Substitutions in a minibinder against a Vibrionaceae lipo-like protein

The target was a lipo-like protein from Vibrionaceae: MTMNLRNWMLASAVGVLLVGCAQTENEAVKENMAQSADMVEVTGTLAYRERIALPDNAEVTVTLEDTSLADAKAVVLDTQTFTTEGKQVPFSFSLSYNSADIDPRHTYNVRAQIRVDGKLRFTTDTAVRVITDIEQTHEVAIRLVGVR

The starting minibinder was: MEEKFEGDEFPSDYISKVKLYKKGNKYIFEYYDKRKKKYYKYESDDDNEYISDNVEFFVLSDDEVLFDFYGKIFLRFRKIKQ

The predicted pose of the binder on its target:
């Protein structure tokens, strides 16, 4: 019986911390998730198959877009731009969006482009759906194609 | 002096009879709008340009052009052997 009282208080502290921490953690996790759910990340990698090294000053631009309207330009949600600085493909990226801005019936895509001295050299050539896509929600691997 | 290109049919309810060709340094895109019953013609001065608010194209090589429809649909056109 002493184990029950002490273990109930310690296991109720641990078990109430686990159950009450799970209930309190669920409420705190829900509050933290609600606060964190304002900003959500889309991450991934981008690469190309061509065996071409990029110069140090090549510029990579990755853009998260709402592409839902058939007759209008995409609405940009976020853009990341960085120079290669001696690194080569694959490049990592991270984009963010406000979850309150997402419409579950909308289509969201990631586009990527690589420019050298301002001239486009590589671009996405397929729709890279995210967020509202069943298979690719928040992490993608993007393949680019060379542009003349 | 026209370099003609061909590709798969546009996945569109209203765009048909697509022609793409290069004349000099310009790429010329023509199509028939089945809803308006009218032909449209776009000319591009450079390799990477918006044809309209909704359609962009990229020159991938001397022989291949990529059409990008709002980042949603991509079609490749290839030069016809002259």
């Amino acid at each position: 019986m002493t184990m029950n009282l002490r273990n109930w208080m310690l296991a109720s502290a641990v078990g109430v911390l686990l159950v009450g921490c799970a209930q309190t953690e669920n409420e705190a996790v829900k509050e933290n998730m609600a606060q964190s759910a304002d900003m959500v990340e889309v991450t991934g990698t981008l690469a190309y198959r061509e065996r071409i090294a990029l110069p140090d000053n090549a510029e990579v631009t990755v853009t998260l877009e709402d592409t839902s309207l058939a007759d209008a330009k995409a609405v940009v949600l976020d853009t990341q731009t960085f120079t290669t600085e001696g690194k080569q493909v694959p490049f990592s990226f991270s984009l963010s969006y406000n979850s309150a801005d997402i419409d579950p019936r909308h289509t969201y895509n990631v586009r990527a482009q690589i420019r050298v001295d301002g001239k486009l050299r590589f671009t996405t050539d397929t729709a890279v759906r995210v967020i509202t896509d069943i298979e690719q929600t928040h992490e993608v691997a993007i393949r680019l194609v060379g542009v003349r | 002096m026209e370099e003609k290109f061909e590709g798969d049919e546009f996945p569109s309810d209203y765009i048909s009879k697509v022609k793409l060709y290069k004349k000099g340094n310009k790429y010329i895109f023509e199509y028939y709008d089945k809803r308006k019953k009218k032909y449209y013609k776009y000319e591009s001065d450079d390799d990477n340009e918006y044809i309209s608010d909704n359609v962009e194209f990229f020159v991938l090589s001397d022989d291949e052009v990529l059409f990008d429809f709002y980042g949603k649909i991509f079609l490749r056109f290839r030069k016809i052997k002259q």

Nothing was measured in a laboratory: all structures and outcomes came from a prediction model.

We began with S16E+Y70G, both in binder loops. S16 had no lasting contact with the target, while Y70 lay against the target's A70, D71 and A72. Predicted affinity was higher than at the start, and this design became the reference, the one to build on and compare against. The backbone of G70 now hydrogen-bonded to target R111. Removing the ring may have let the loop settle closer, although S16E could have contributed too.

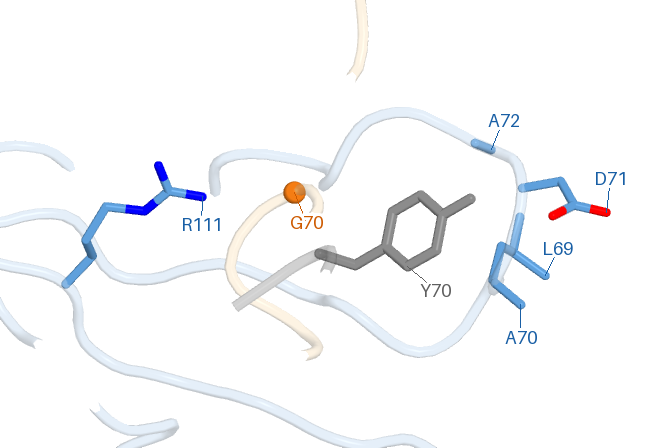
Y70G is shown with the old side chain in gray, the new residue in orange, and target L69, A70, D71, A72 and R111 in blue. The close-ups each come from a single predicted structure, whose polar contacts are dashed; the text goes by what most predictions agree on, which may be fewer bonds.

Next came L60W+R76F. In the binder's fifth strand, L60 grazed target V145, G146 and V147, and in the seventh, R76 formed a salt bridge with target D125. The design came out far behind in the prediction and was dropped. The model could not place it with confidence, so we had no new contacts to read. Phenylalanine could not have kept the salt bridge, and tryptophan may have been too bulky.

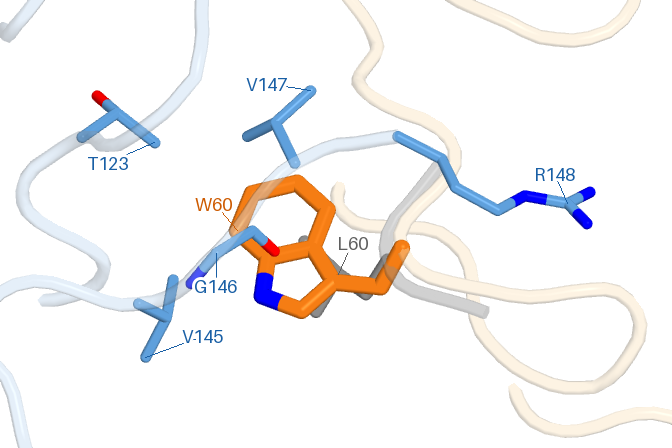
L60W is overlaid on the earlier design's pose, beside target T123, V145, G146, V147 and R148.

D33N+S44V changed the binder's third and fourth strands, at residues with no steady hold on the target. By the model, this design was more likely to bind, and it became the reference. Neither new residue made a steady contact, but binder N54 and K72 gained hydrogen bonds to the target backbone at D71 and S68, respectively. The benefit may have been indirect, perhaps because valine suits a strand.

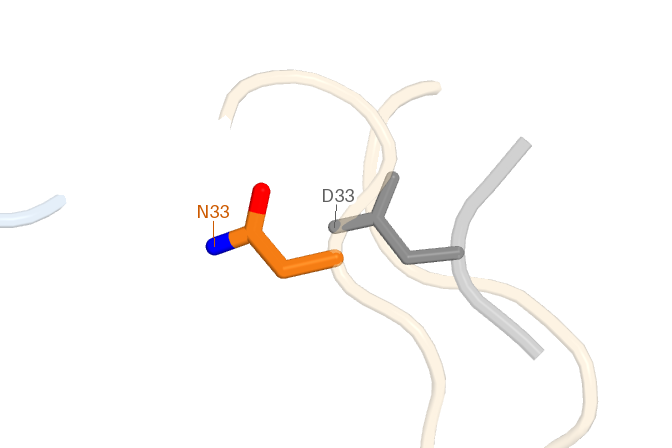
D33N is shown with no target residue near enough to draw.

With G7P+Y50K, we changed the binder's first strand and a loop, again where neither residue engaged the target. The pair was expected to enhance affinity, and both substitutions were kept. P7 and K50 formed no stable contacts themselves, while binder L60 now rested on target V145. A small adjustment in packing was one possible explanation.

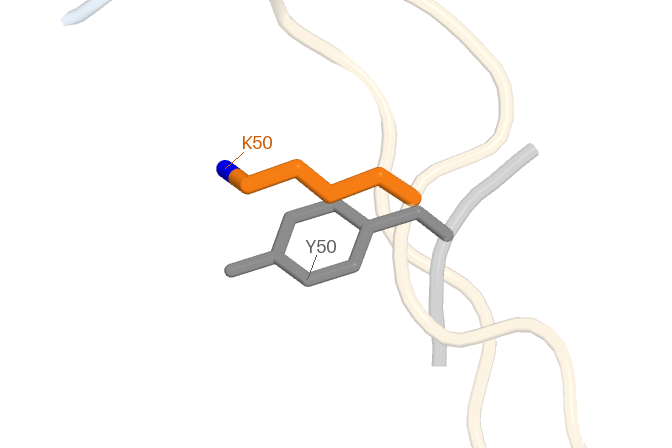
Y50K appears in close-up, with no target residue within drawing range.

M1Q+P11D+D47G replaced three binder loop residues, none in regular contact with the target. This design came out ahead in the prediction and took over as the reference. The replacements made no regular contact either, but binder Y14 gained a hydrogen bond to the backbone of target D71. Altered loop shape might have allowed that, though no single substitution could be credited.

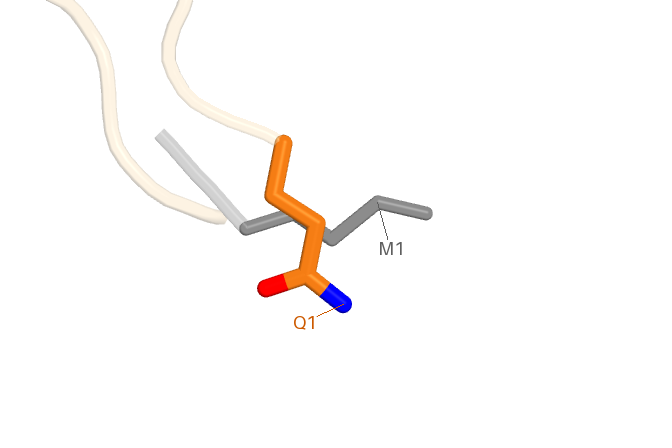
M1Q is pictured without target residues, as none lies close enough.

Then we came to E56A+V59I+F74S, all in binder strands. E56 formed a salt bridge with target R111, V59 hydrogen-bonded backbone to backbone with target R148, and F74 lay across target D125, T126 and A127. Predicted affinity was much lower, so the reference stood. I59 kept the backbone bond, but A56 lost the salt bridge and S74 only brushed target D125 and T126. Binder Y14 also let go of target D71. Losing a charge pair together with an aromatic surface was the likely cost.

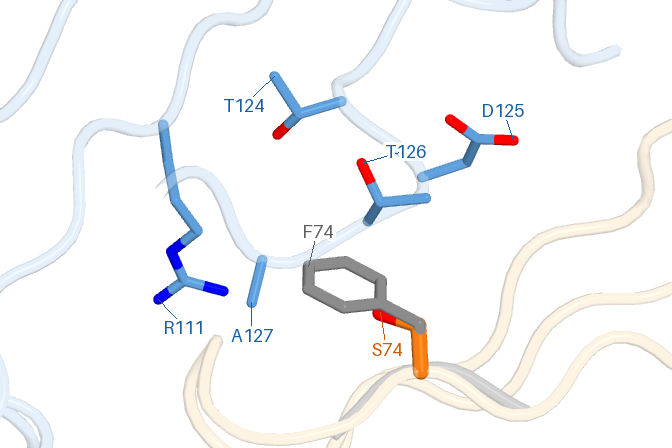
F74S is shown with target R111, T124, D125, T126 and A127.

In D62V+L66Q, the binder residues replaced were a loop aspartate paired with target R148 and a sixth-strand leucine resting on target D125. The model made this design far less likely to bind, and it was set aside. No reliable arrangement of the complex emerged. Valine removed a charge and glutamine made a nonpolar contact polar, and either might have been responsible.

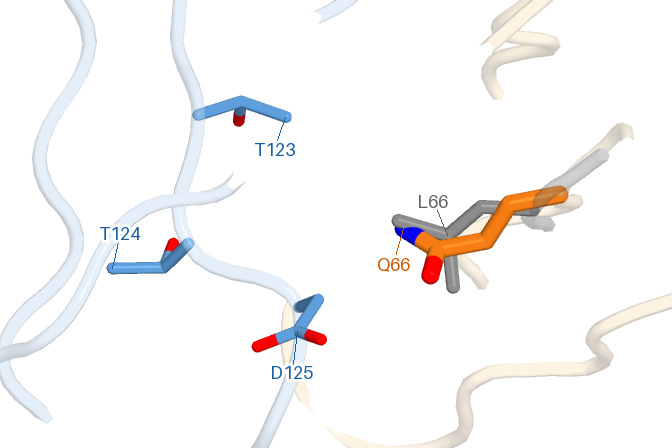
L66Q appears alongside target T123, T124 and D125.

N54D+L60A followed. Binder N54 sat in a loop against target A72 and K73, and binder L60 leaned on target V145. Together the substitutions were expected to reduce affinity sharply, and neither was kept. D54 only skimmed target D71, A72 and K73, and A60 hardly reached target G146 and V147. Alanine was probably too short to stand in for leucine, and the new aspartate may have been repelled by target D71.

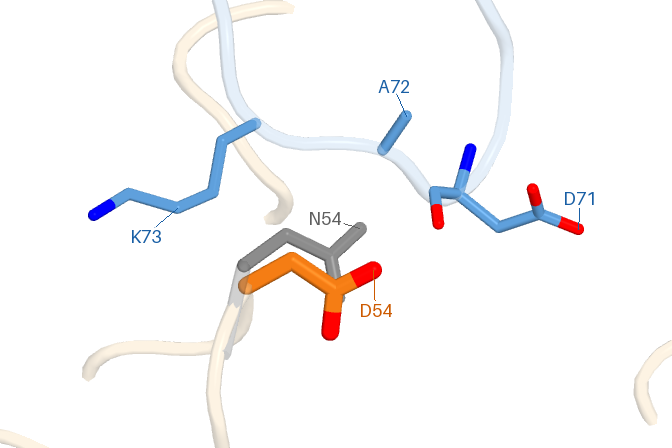
N54D is drawn with target D71, A72 and K73.

Y14K+G71T involved two binder loops. Y14 covered target A70 and D71 and hydrogen-bonded to the latter's backbone, while G71 lightly touched target T67, N109, R111 and A127. In the prediction, this design fell far behind the reference. T71 hydrogen-bonded to target E65 and pressed on R111, but K14 scarcely met target A70, and binder K36 lost its salt bridge with target D71. The losses around that target loop may have outweighed the threonine's new contacts.

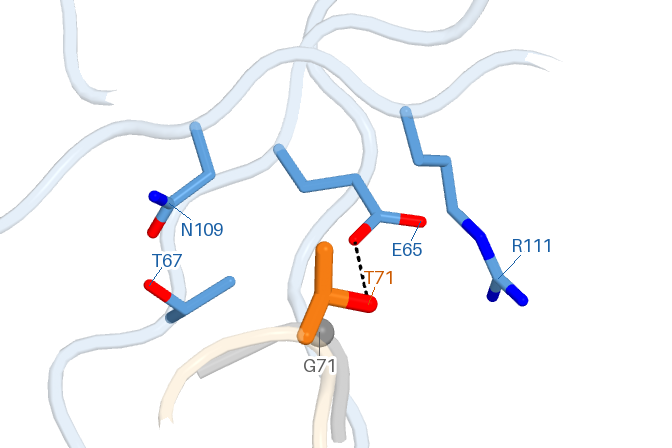
G71T is seen with target E65, T67, N109 and R111.

We turned to D46Y+L60S+F74Y. In the binder, loop residue D46 had no steady partner in this comparison, L60 touched target V145, and F74 covered target D125 through A127. Predicted affinity dropped a long way, leaving the reference unchanged. Y46 lay against target R148, and Y74 added a hydrogen bond to target T124. However, S60 made only glancing contacts, and binder D68 lost its salt bridge with target R111. Those losses plausibly mattered more than the additions.

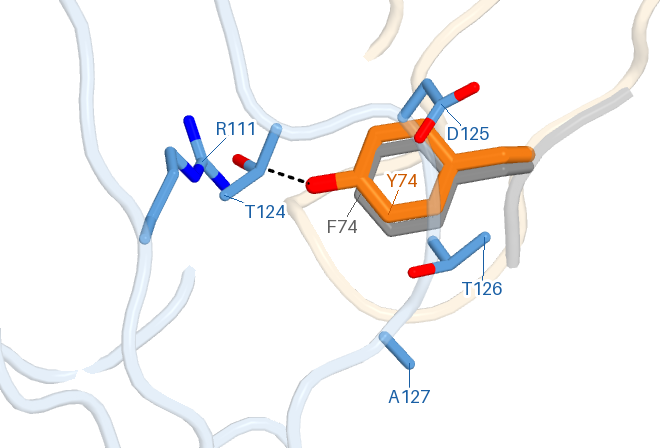
F74Y is displayed beside target R111, T124, D125, T126 and A127.

Y39T+F57M replaced aromatic residues in the binder's fourth and fifth strands, neither of which consistently touched the target. Predicted affinity was higher, and this became the reference. T39 and M57 had no consistent target partners either, so the contacts did not explain the gain.

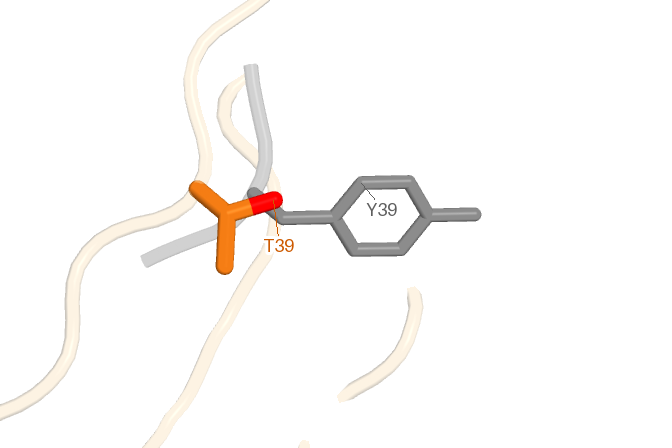
Y39T is shown with no target residue close enough to include.

K50E+G70Y took us back to the binder's loops. K50 by now sat near the like charge of target K73, and G70 grazed target T67, A72, A74 and R111. This design was much less likely to bind, by the model, and was discarded. E50 found no steady partner, Y70 lay on target K73, and binder E49 lost its contacts with target R115 and L120. As in the first comparison, the design with glycine at 70 was favored, suggesting that a ring fitted poorly there, though neither comparison isolated it.

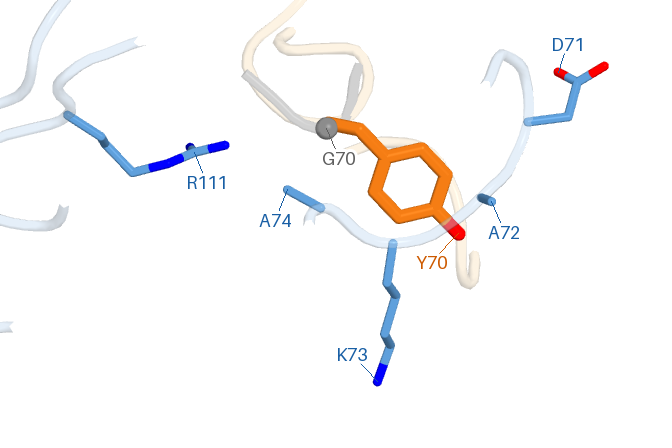
G70Y appears with target D71, A72, K73, A74 and R111.

Next was Y14L+F58K. Binder Y14 held target A70 and D71, and F58, in the binder's fifth strand, nestled against target L120, T123 and V147. A large reduction in affinity was predicted, and the reference stayed. The binder shifted on the target. L14 kept the packing but lost the hydrogen bond, while K58 still touched target L120 and hydrogen-bonded to T123 but left V147. A charged side chain probably suited this largely nonpolar patch poorly, and binder N33 and K36 also lost their links to target D71.

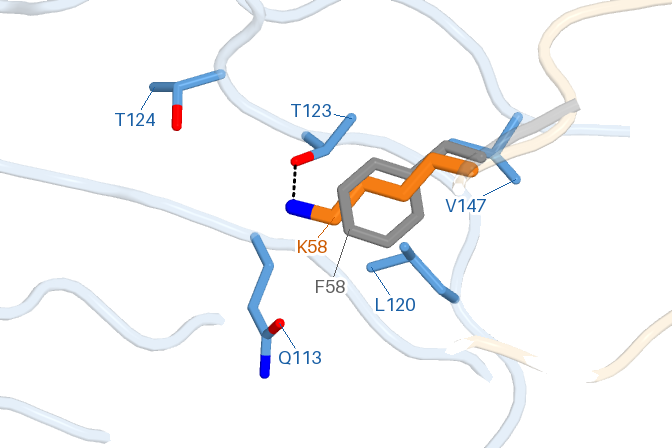
F58K is shown among target Q113, L120, T123, T124 and V147.

L66N+K72N put asparagines into the binder's sixth and seventh strands. L66 had rested on target D125, while K72 had lain along target T67 and hydrogen-bonded to the backbone of S68. The design came out behind in the prediction and was not kept. N66 hardly touched target D125, and N72 stayed on target T67 but bonded to R129 instead of S68. The shorter side chains may have lacked the reach for the original contacts.

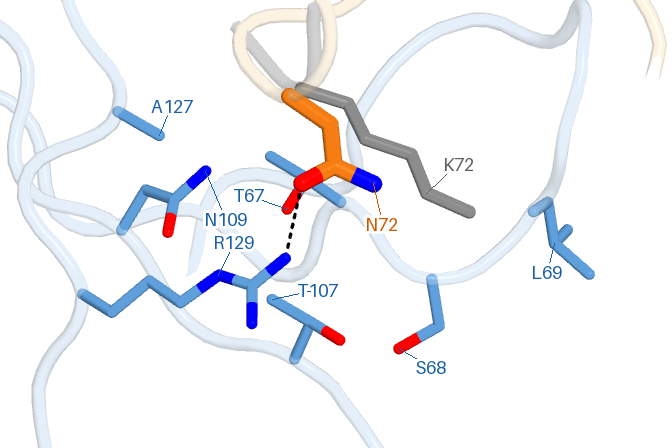
K72N is drawn with target T67, S68, L69, T107, N109, A127 and R129.

In K37N+D68Y, the binder's fourth-strand K37 had no regular target contact, and its sixth-strand D68 formed a salt bridge with target R111. Predicted affinity was lower, so the reference held. Y68 lay against target R111 and hydrogen-bonded to E65, while binder K72 slipped off target T67. A neutral ring seemed a poorer partner for the arginine than a carboxylate, although K37N could have played a part.

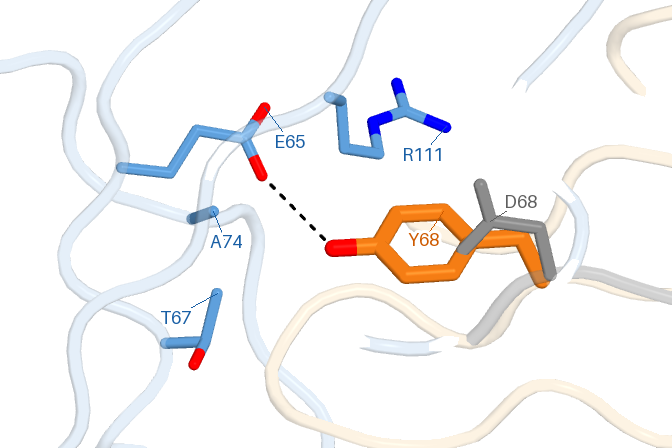
D68Y is pictured beside target E65, T67, A74 and R111.

Y14L+E49W+N54F changed three binder loop residues. Y14 contacted target A70 and D71, E49 formed a salt bridge with target R115 and touched L120, and N54 met target A72 and K73. The combination was expected to reduce affinity and was left behind. L14 still touched target D71 but without the hydrogen bond, F54 lay on target D71 and A72, and W49 had no stable contact. Extra hydrophobic surface apparently did not make up for the missing polar interactions.

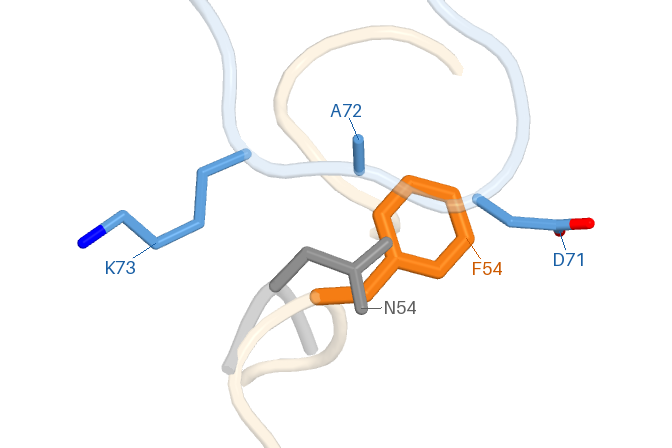
N54F is seen next to target D71, A72 and K73.

D46Q+E49W removed two acidic side chains from a binder loop. In this reference, D46 formed a salt bridge with target R148, and E49 engaged target R115 and L120. The model rated the design less likely to bind, and it was not adopted. Q46 had no lasting contact, and W49 only brushed target V147 and R148. Losing the charge pairing with the target's arginines was the likeliest reason.

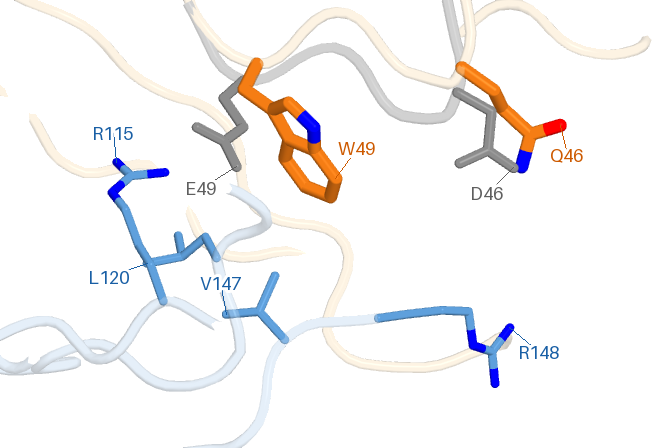
D46Q+E49W is shown with target R115, L120, V147 and R148.

The best design overall was therefore the reference reached with Y39T+F57M. It carried M1Q+G7P+P11D+S16E+D33N+Y39T+S44V+D47G+Y50K+F57M+Y70G, its interface was modelled with confidence, and its predicted affinity was far higher than that of the starting binder.

Its sequence was: QEEKFEPDEFDSDYIEKVKLYKKGNKYIFEYYNKRKKKTYKYEVDDGNEKISDNVEMFVLSDDEVLFDFGGKIFLRFRKIKQ

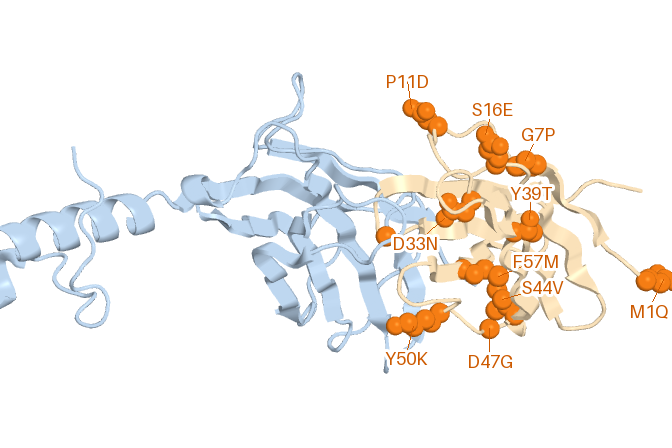
The whole final complex is shown with the target in pale blue, the binder in pale orange, and side chains that differ from the start as orange spheres.

So what did this target want from a binder? Substitutions always came in groups, so the lessons for single positions remained inferences. The predictions favored acidic binder residues facing the target's arginines: E56 and D68 for R111, E49 for R115, and D46 and D62 for R148. Binder R76 supplied the opposite charge for target D125. Along the binder's strands, they favored nonpolar side chains of the original size, with F58 on target L120, T123 and V147, L60 on V145 and V147, L66 on D125, and F74 across D125 to A127, while the backbone of binder V59 paired with target R148.

Around the target loop from T67 to K73, the predictions favored binder Y14, N33, K36, N54 and K72, which offered hydrogen bonding, charge pairing and packing, together with glycines at binder positions 70 and 71. They disfavored designs that removed salt bridges, made the nonpolar positions polar, enlarged or shrank L60, or added bulk at those glycines, even when new contacts appeared. Apart from Y70G, every substitution retained was at a position with no steady target contact when it was made, so the predictions favored preserving the interface and adjusting the binder around it.